Q: What chemical problem does this site pose?

A: It mixes greasy side chains, which need covering, with polar groups and exposed backbone, which need hydrogen-bond partners. The target is a glycosyltransferase 2-like domain-containing protein from Flavobacteriales, and the binder is a nanobody. The structures and every effect on binding are computed, not measured.

Q: The target sequence is: MKISIVTINYNDVSGLERTIKSVQKQTSKDFEHIIIDGGSNDASKELIEKNKSRFSYNISEPDQGVYDAMNKGIKKANGDYLLF

The starting nanobody is: QVQLVESGGGPVEAGGSLRLSCAASGRTSSIAFMAWFRQAPGKEREFLSVLLWSLGATSIADSVKGRFTMSRDPAKITVYLQMNGLKPEDTAVYYCAAASSRLLKLRGLEESFDDWGQGTQVTVSS

Predicted structure:
């Protein structure tokens, strides 16, 4: 349909928070927000849970390398376009 | 404009390995994605792999998952395709591509790529 915003995170809770806030500021609602967390051990999991209602999909689990996170996001995307 | 030069192709025996390279030059600061495609004789161009330049994250097509991997060297602005367990069916011209937009079209991925290399031939003998 529209845009799937895919956010890939690992142990960068401050960057994750900035991204979530940036997406919140969008005036258009023609998007979904997908969070792929690589099993972070900082406060990222708590931040994701706090904002869970804003995401169409989120997961926190150890990655099998960098390509694994991107694949997870692509598989869950329902938009016509991906925005990373 | 980004110029892309592929290398590393050639003949290889079935079961063998090759590593393809694609060096980017020109307006490389504009690169959002780099990708590998291939085209076998008489067939349509096939997507193989894409790399998100900012993070190094990749996606690999199911048809080659487990055999092919994509990686990068950010200092050289170069991406690689490591191909293992090669089969005669992998015989094709392999193309490198770059996209400047952070938006990728899910259907017709090749349409998202602005710049293409000339291709490098890979021939897998039985």
């Amino acid at each position: 349909m529209k845009i799937s915003i895919v956010t890939i995170n690992y142990n960068d809770v401050s960057g994750l928070e900035r991204t979530i806030k940036s997406v919140q500021k969008q005036t258009s609602k023609d998007f979904e927000h997908i969070i792929i967390d690589g099993g972070s051990n900082d406060a990222s999991k708590e931040l994701i849970e706090k904002n869970k209602s804003r995401f169409s999909y989120n997961i926190s689990e150890p990655d099998q390398g960098v390509y694994d996170a991107m694949n997870k996001g692509i598989k869950k995307a329902n938009g016509d376009y991906l925005l990373f | 404009q980004v110029q892309l030069v592929e290398s590393g192709g050639g003949p290889v025996e079935a079961g063998g390995s090759l590593r393809l390279s694609c060096a980017a030059s020109g307006r490389t600061s504009s690169i959002a994605f780099m990708a590998w495609f291939r085209q076998a004789p008489g067939k349509e161009r096939e997507f193989l792999s894409v790399l998100l330049w900012s993070l190094g994250a990749t996606s690999i097509a199911d048809s080659v998952k487990g055999r092919f991997t994509m990686s990068r060297d950010p200092a050289k602005i170069t991406v690689y395709l490591q191909m293992n367990g090669l089969k005669p069916e992998d015989t094709a011209v392999y193309y490198c591509a770059a996209a400047s937009s952070r938006l990728l079209k899910l259907r017709g991925l090749e349409e998202s790529f602005d710049d293409w290399g000339q291709g490098t031939q890979v021939t897998v003998s039985s």

How do they meet?

A: With each chain numbered sequentially, the binder's CDR3 runs along the target's Asp80 to Phe84, pairing backbone to backbone. CDR1 and CDR2 gather around the target's helical Met70. This design is the first incumbent, and each step alters the incumbent and is compared with it.

Q: In CDR3, the binder's Leu103 packs against the target's Ile3, Tyr81 and Leu83. Is p.Leu103Gln an upgrade?

A: No, a large predicted downgrade, with no reliable pose. A polar amide probably makes a poor cover for this hydrophobic patch.

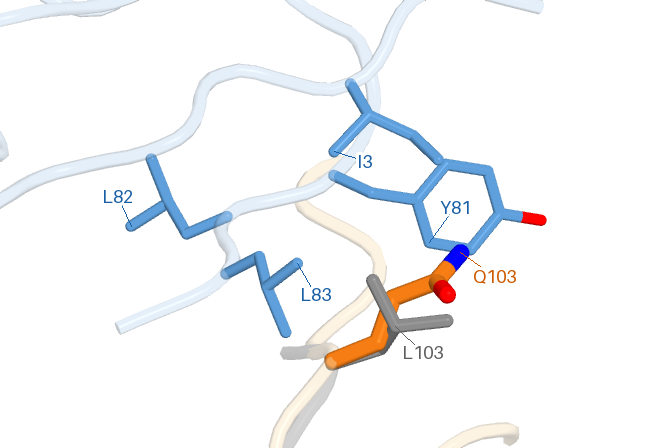
The p.Leu103Gln change near Ile3, Tyr81 and Leu83, with the old side chain gray, the new one orange and target residues blue. Here and below, any dashes link polar atoms that lie close in one sampled model; the text follows the consensus of the predictions, so the two can differ.

Q: The binder's Val50, in CDR2, rests on the target's Met70. Does p.Val50Pro weaken the hold?

A: Yes, the predicted hold is reduced, and the placement becomes uncertain. Proline lacks a backbone NH and may distort the strand supporting CDR2.

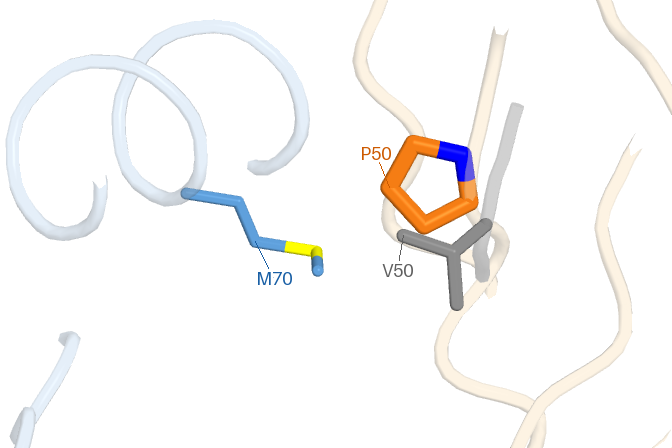
The p.Val50Pro change beside the target's Met70.

Q: Arg102, in the binder's CDR3, hydrogen-bonds to the backbone of the target's Phe84. Does p.Arg102His make the binder less effective?

A: No, it is predicted to be about equally effective. Histidine bonds to Phe84 backbone to backbone, which suggests that arginine's side chain is dispensable.

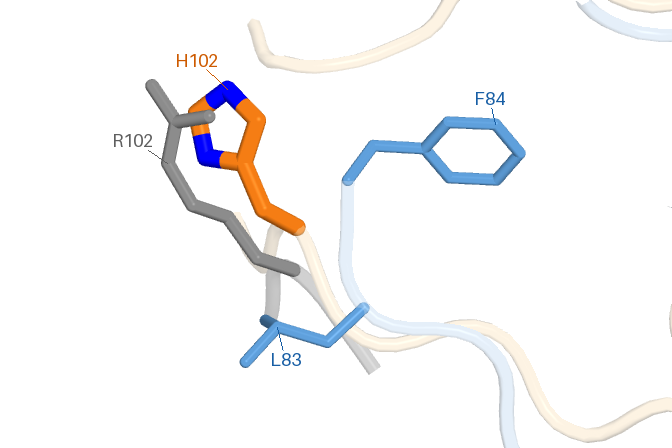
The p.Arg102His change with the target's Leu83 and Phe84.

Q: The binder's Ser59, in CDR2, touches the target's Met70 and hydrogen-bonds to Asn71. Characterise the effect of p.Ser59Ile.

A: Unfavourable: predicted binding suffers, and no convincing arrangement emerges. Isoleucine's side chain cannot hydrogen-bond, and its branching may crowd the helix.

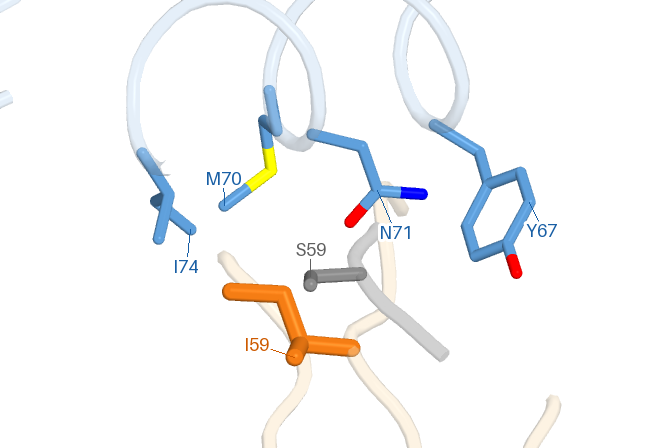
The p.Ser59Ile change among the target's Tyr67, Met70, Asn71 and Ile74.

Q: Leu104, in the binder's CDR3, pairs its backbone with the target's Leu82. Is p.Leu104Asp an upgrade?

A: No, a severe predicted downgrade, without a dependable pose. Although the contact uses only backbone, aspartate is a poor strand former and may put charge in greasy surroundings.

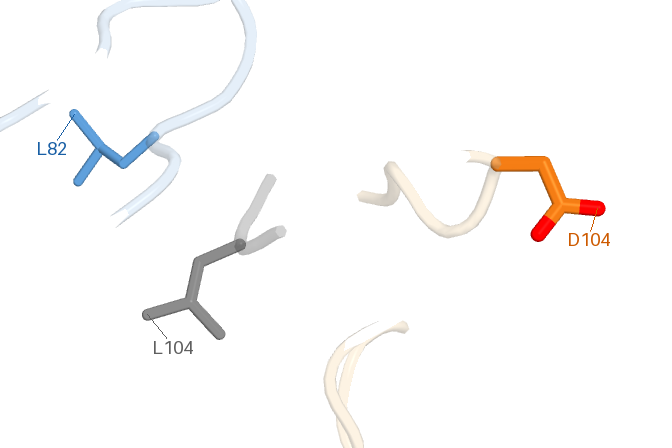
The p.Leu104Asp variant laid onto the earlier design's pose, beside the target's Leu82.

Q: Returning to the binder's Arg102 and its bond to Phe84, does p.Arg102Met loosen the hold?

A: Yes, the modelled hold is weaker, and the docking is uncertain. Lost charge alone is an unlikely cause, since the mostly neutral histidine is tolerated.

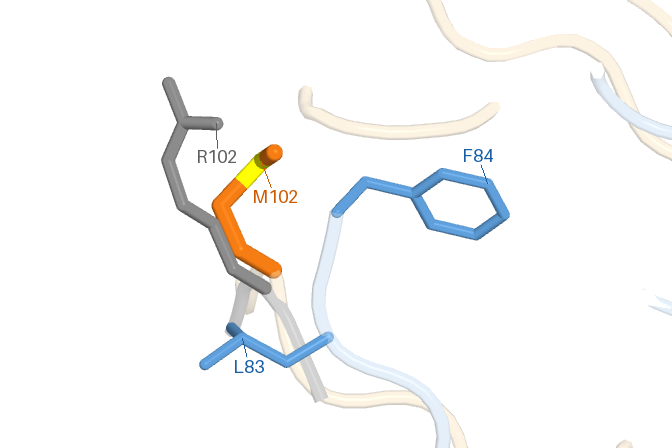
The p.Arg102Met change near the target's Leu83 and Phe84.

Q: At the binder's Leu104, the backbone partner of Leu82, does p.Leu104Ile make binding less effective?

A: No, about equally effective in the prediction. The backbone bond survives, probably because isoleucine is hydrophobic and well suited to strands. The incumbent keeps leucine.

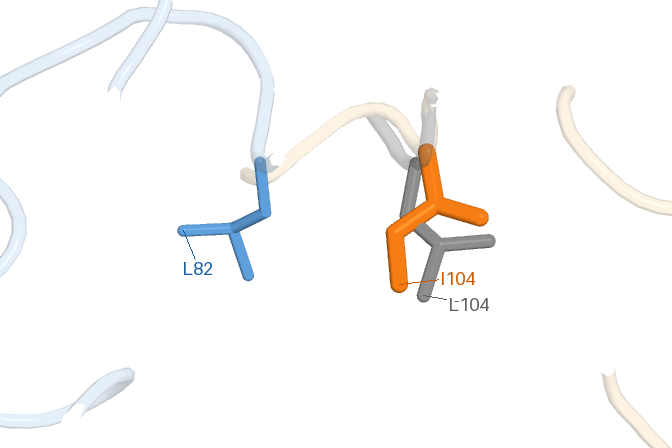
The p.Leu104Ile change next to the target's Leu82.

Q: The binder's Ser59 meets Met70 and Asn71, while Leu104 pairs with Leu82. Characterise p.Ser59Tyr/p.Leu104Ile.

A: Unfavourable: computed binding suffers, with no trustworthy pose. Since p.Leu104Ile alone is neutral, suspicion falls on tyrosine, whose ring may be too bulky against the helix.

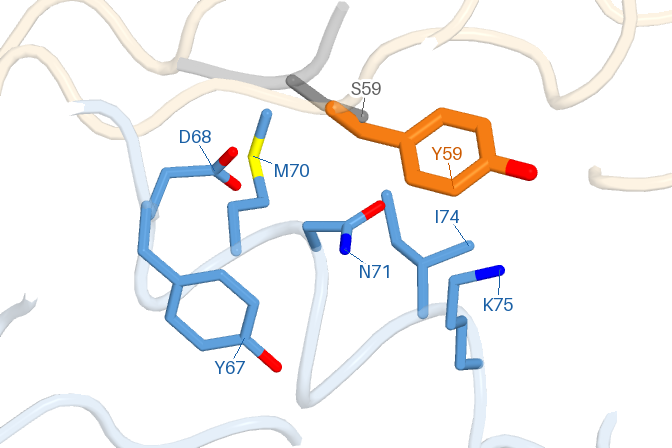
The p.Ser59Tyr change facing the target's Tyr67, Met70, Asn71 and Ile74.

Q: In the binder's CDR2, Leu55 contacts the target's Ile8, and Ser59 contacts Met70 and Asn71. Is p.Leu55Val/p.Ser59Glu an upgrade?

A: No, a predicted downgrade, and the binder's position is left unresolved. Valine may fall short of Ile8, or glutamate may be too long or too charged for its spot. Neither change is tested alone.

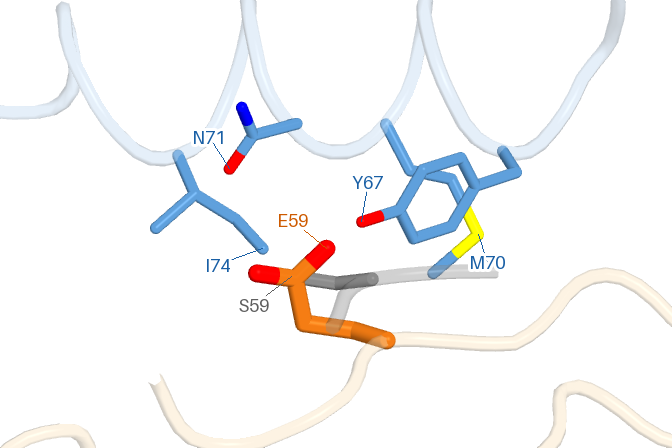
The p.Ser59Glu change near the target's Tyr67, Met70, Asn71 and Ile74.

Q: Does p.Arg102Pro, replacing the binder residue bonded to Phe84's backbone, reduce the hold?

A: No, the predicted hold is essentially unaffected. Proline loses that bond but packs against the target's Leu83, while the binder's Leu106 gains contact with Asp80. The packing may offset the loss, and the incumbent stands.

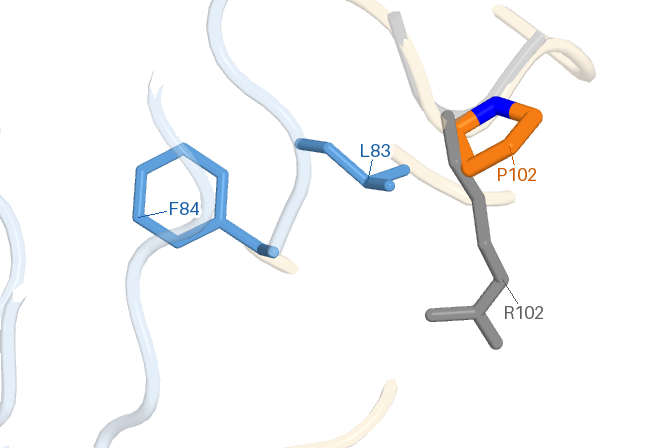
The p.Arg102Pro change alongside the target's Leu83 and Phe84.

Q: Does p.Arg102Tyr, at that same contact with Phe84, make the binder less effective?

A: Yes, it is predicted to be less effective, and no clear pose forms. The large ring might fit badly, though no contacts are available to confirm that.

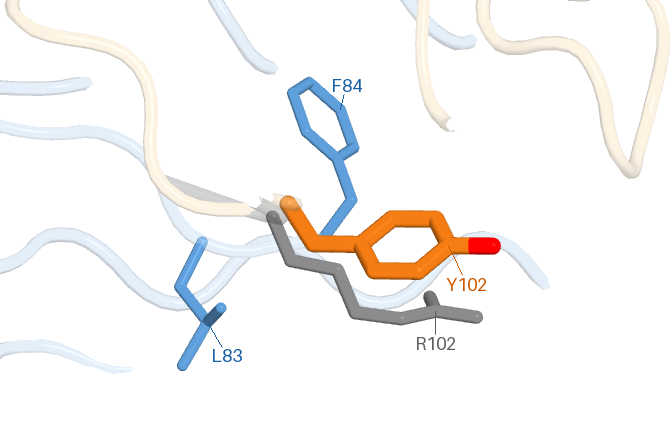
The p.Arg102Tyr change by the target's Leu83 and Phe84.

Q: Characterise p.Arg102Lys, again replacing the arginine bonded to Phe84.

A: Neutral: predicted binding is about unaltered. Lysine only grazes the target's Leu82, Leu83 and Phe84, so the hydrogen bond seems optional. The contacts do not explain why histidine, proline and lysine are tolerated while methionine and tyrosine are not.

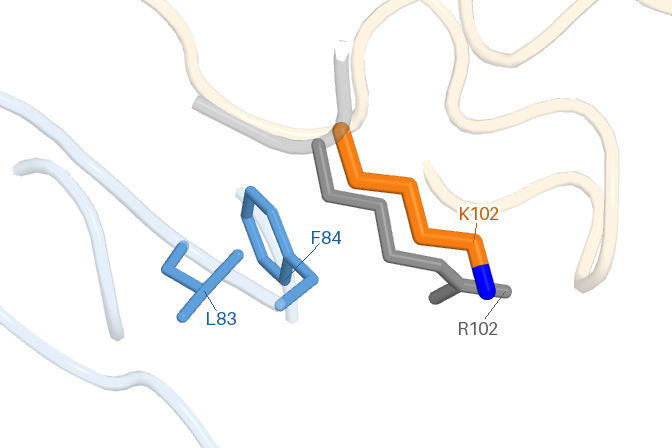
The p.Arg102Lys change with the target's Leu83 and Phe84.

Q: The binder's Leu103 covers Ile3, Tyr81 and Leu83. Is p.Leu103Arg an upgrade?

A: No, a predicted downgrade that leaves the pose in doubt. The patch seems to disfavour polar ends. Arginine costs less than glutamine, perhaps because its longer hydrocarbon stem offers some cover.

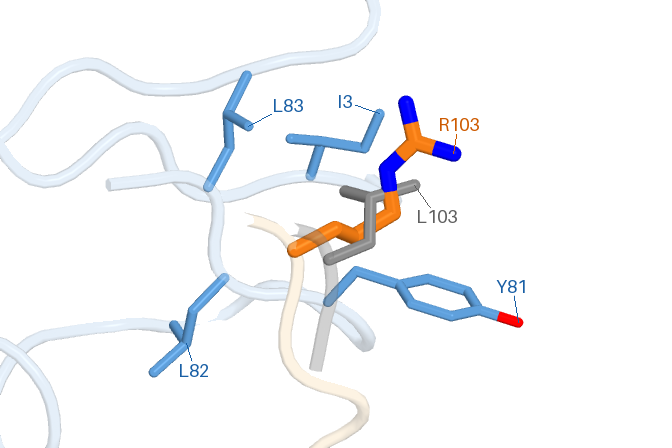
The p.Leu103Arg change amid the target's Ile3, Tyr81 and Leu83.

Q: Leu106, in the binder's CDR3, pairs with the backbone of the target's Asp80 and leans on Leu82. Does p.Leu106Lys weaken the hold?

A: No, the predicted hold becomes firmer, and this is the new incumbent. Lysine keeps the Asp80 pairing, drops the Leu82 contact and hydrogen-bonds to the backbone of the target's Ala77. Its amine probably suits the carbonyl oxygens exposed where the helix gives way to a loop.

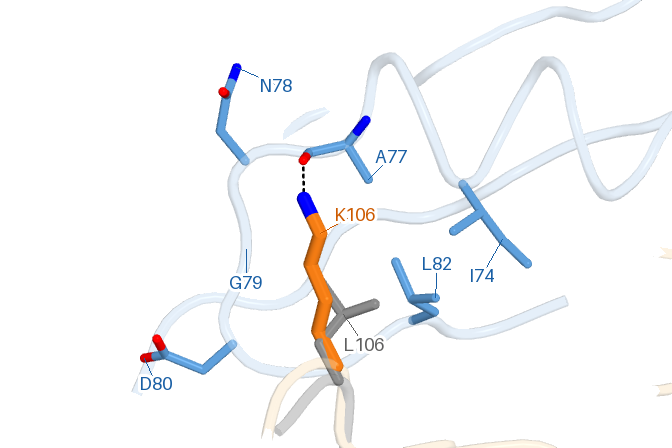
The p.Leu106Lys change near the target's Ala77, Asp80 and Leu82.

Q: In this incumbent, the binder's Ser59 touches and hydrogen-bonds to Asn71. Does p.Ser59Asn make it less effective?

A: No, the prediction is about the same, so serine stays. Asparagine keeps both Asn71 contacts and reaches the target's Ile74, while the backbone of the binder's Ile60 also bonds to Asn71. A small, neutral, polar side chain seems to fit here.

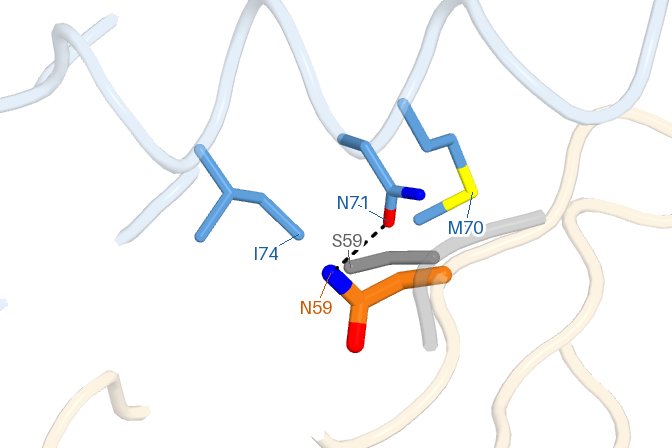
The p.Ser59Asn change beside the target's Met70, Asn71 and Ile74.

Q: The binder's Phe33, in CDR1, packs against the target's Met70 and Phe84. Characterise p.Phe33Tyr.

A: Favourable: predicted binding improves, and tyrosine joins the incumbent. The ring keeps both contacts. Elsewhere, the binder's Ile60 gains a backbone bond to Asn71, Ala57 leaves the target's Val66, and Arg102 loses its backbone pairing with Phe84. The hydroxyl has no evident partner in this structure, so the contacts do not clearly explain the gain.

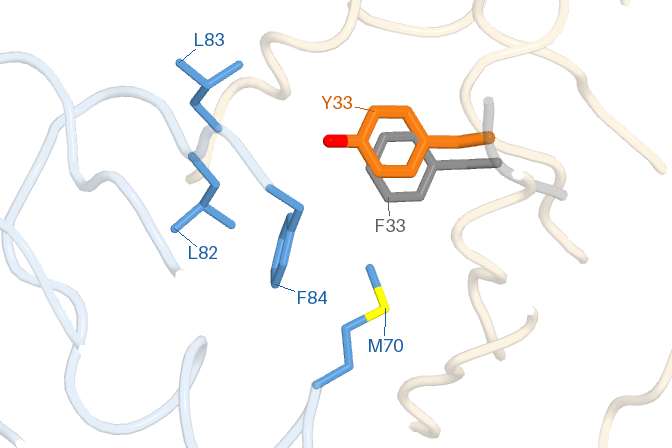
The p.Phe33Tyr change near the target's Met70 and Phe84.

Q: In the binder's CDR2, Val50 touches Met70, and Leu52 touches Met70 and Phe84. Is p.Val50Met/p.Leu52Arg an upgrade?

A: Yes, a predicted upgrade, and both changes are kept. Methionine still meets Met70, while arginine retains both packing partners and adds a hydrogen bond to Phe84's backbone. The binder's Lys106 also picks up contact with Leu82. Arginine may be using its stem for packing and its tip for bonding, but neither change can be credited separately.

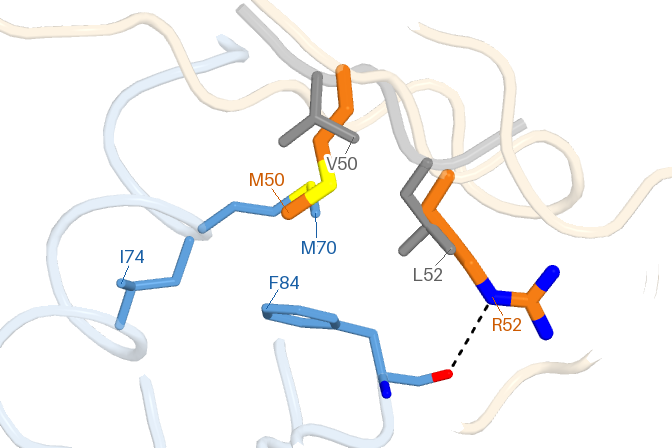
The p.Val50Met/p.Leu52Arg changes around the target's Met70, Ile74 and Phe84.

Q: Which design is best overall?

A: The one carrying p.Phe33Tyr/p.Val50Met/p.Leu52Arg/p.Leu106Lys: QVQLVESGGGPVEAGGSLRLSCAASGRTSSIAYMAWFRQAPGKEREFLSMLRWSLGATSIADSVKGRFTMSRDPAKITVYLQMNGLKPEDTAVYYCAAASSRLLKKRGLEESFDDWGQGTQVTVSS

Its predicted binding is far better than the start's, though the modelled interface is only moderately certain. Here the binder's Tyr33 also hydrogen-bonds to Phe84's backbone. Its framework Lys65 rests on the target's Tyr67 but lies near Lys75, a possible source of repulsion.

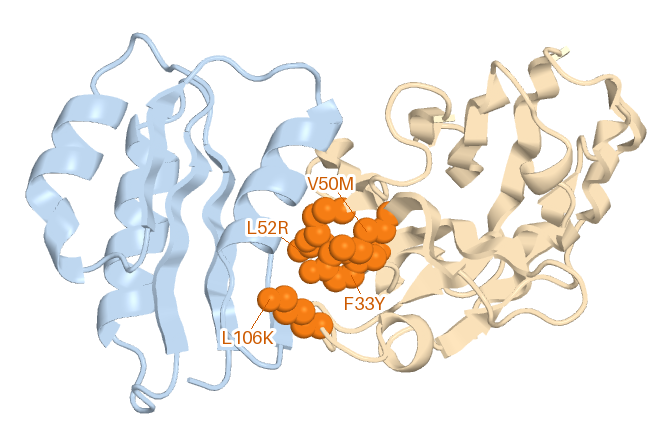
The whole final complex, with the target pale blue, the binder pale orange and side chains that differ from the start as orange spheres.

Q: What does this target want from a binder?

A: The predictions favour a CDR3 whose backbone pairs with the target's Asp80 and Leu82. On the binder, that goes with leucine at 103 to cover Ile3, Tyr81 and Leu83, leucine or isoleucine at 104, and lysine at 106 to reach Ala77's backbone.

Around the target's Met70 and Phe84, they favour side chains that pack, some also offering a hydrogen bond: Tyr33, and Met50 together with Arg52. Facing Asn71, binder position 59 does best with serine or asparagine. Position 102 accepts arginine, histidine, lysine or proline about equally.

They disfavour glutamine or arginine at 103, aspartate at 104, proline at 50, methionine or tyrosine at 102, and isoleucine at 59. Tyrosine and glutamate at 59 are also suspect, though each appears only alongside another change.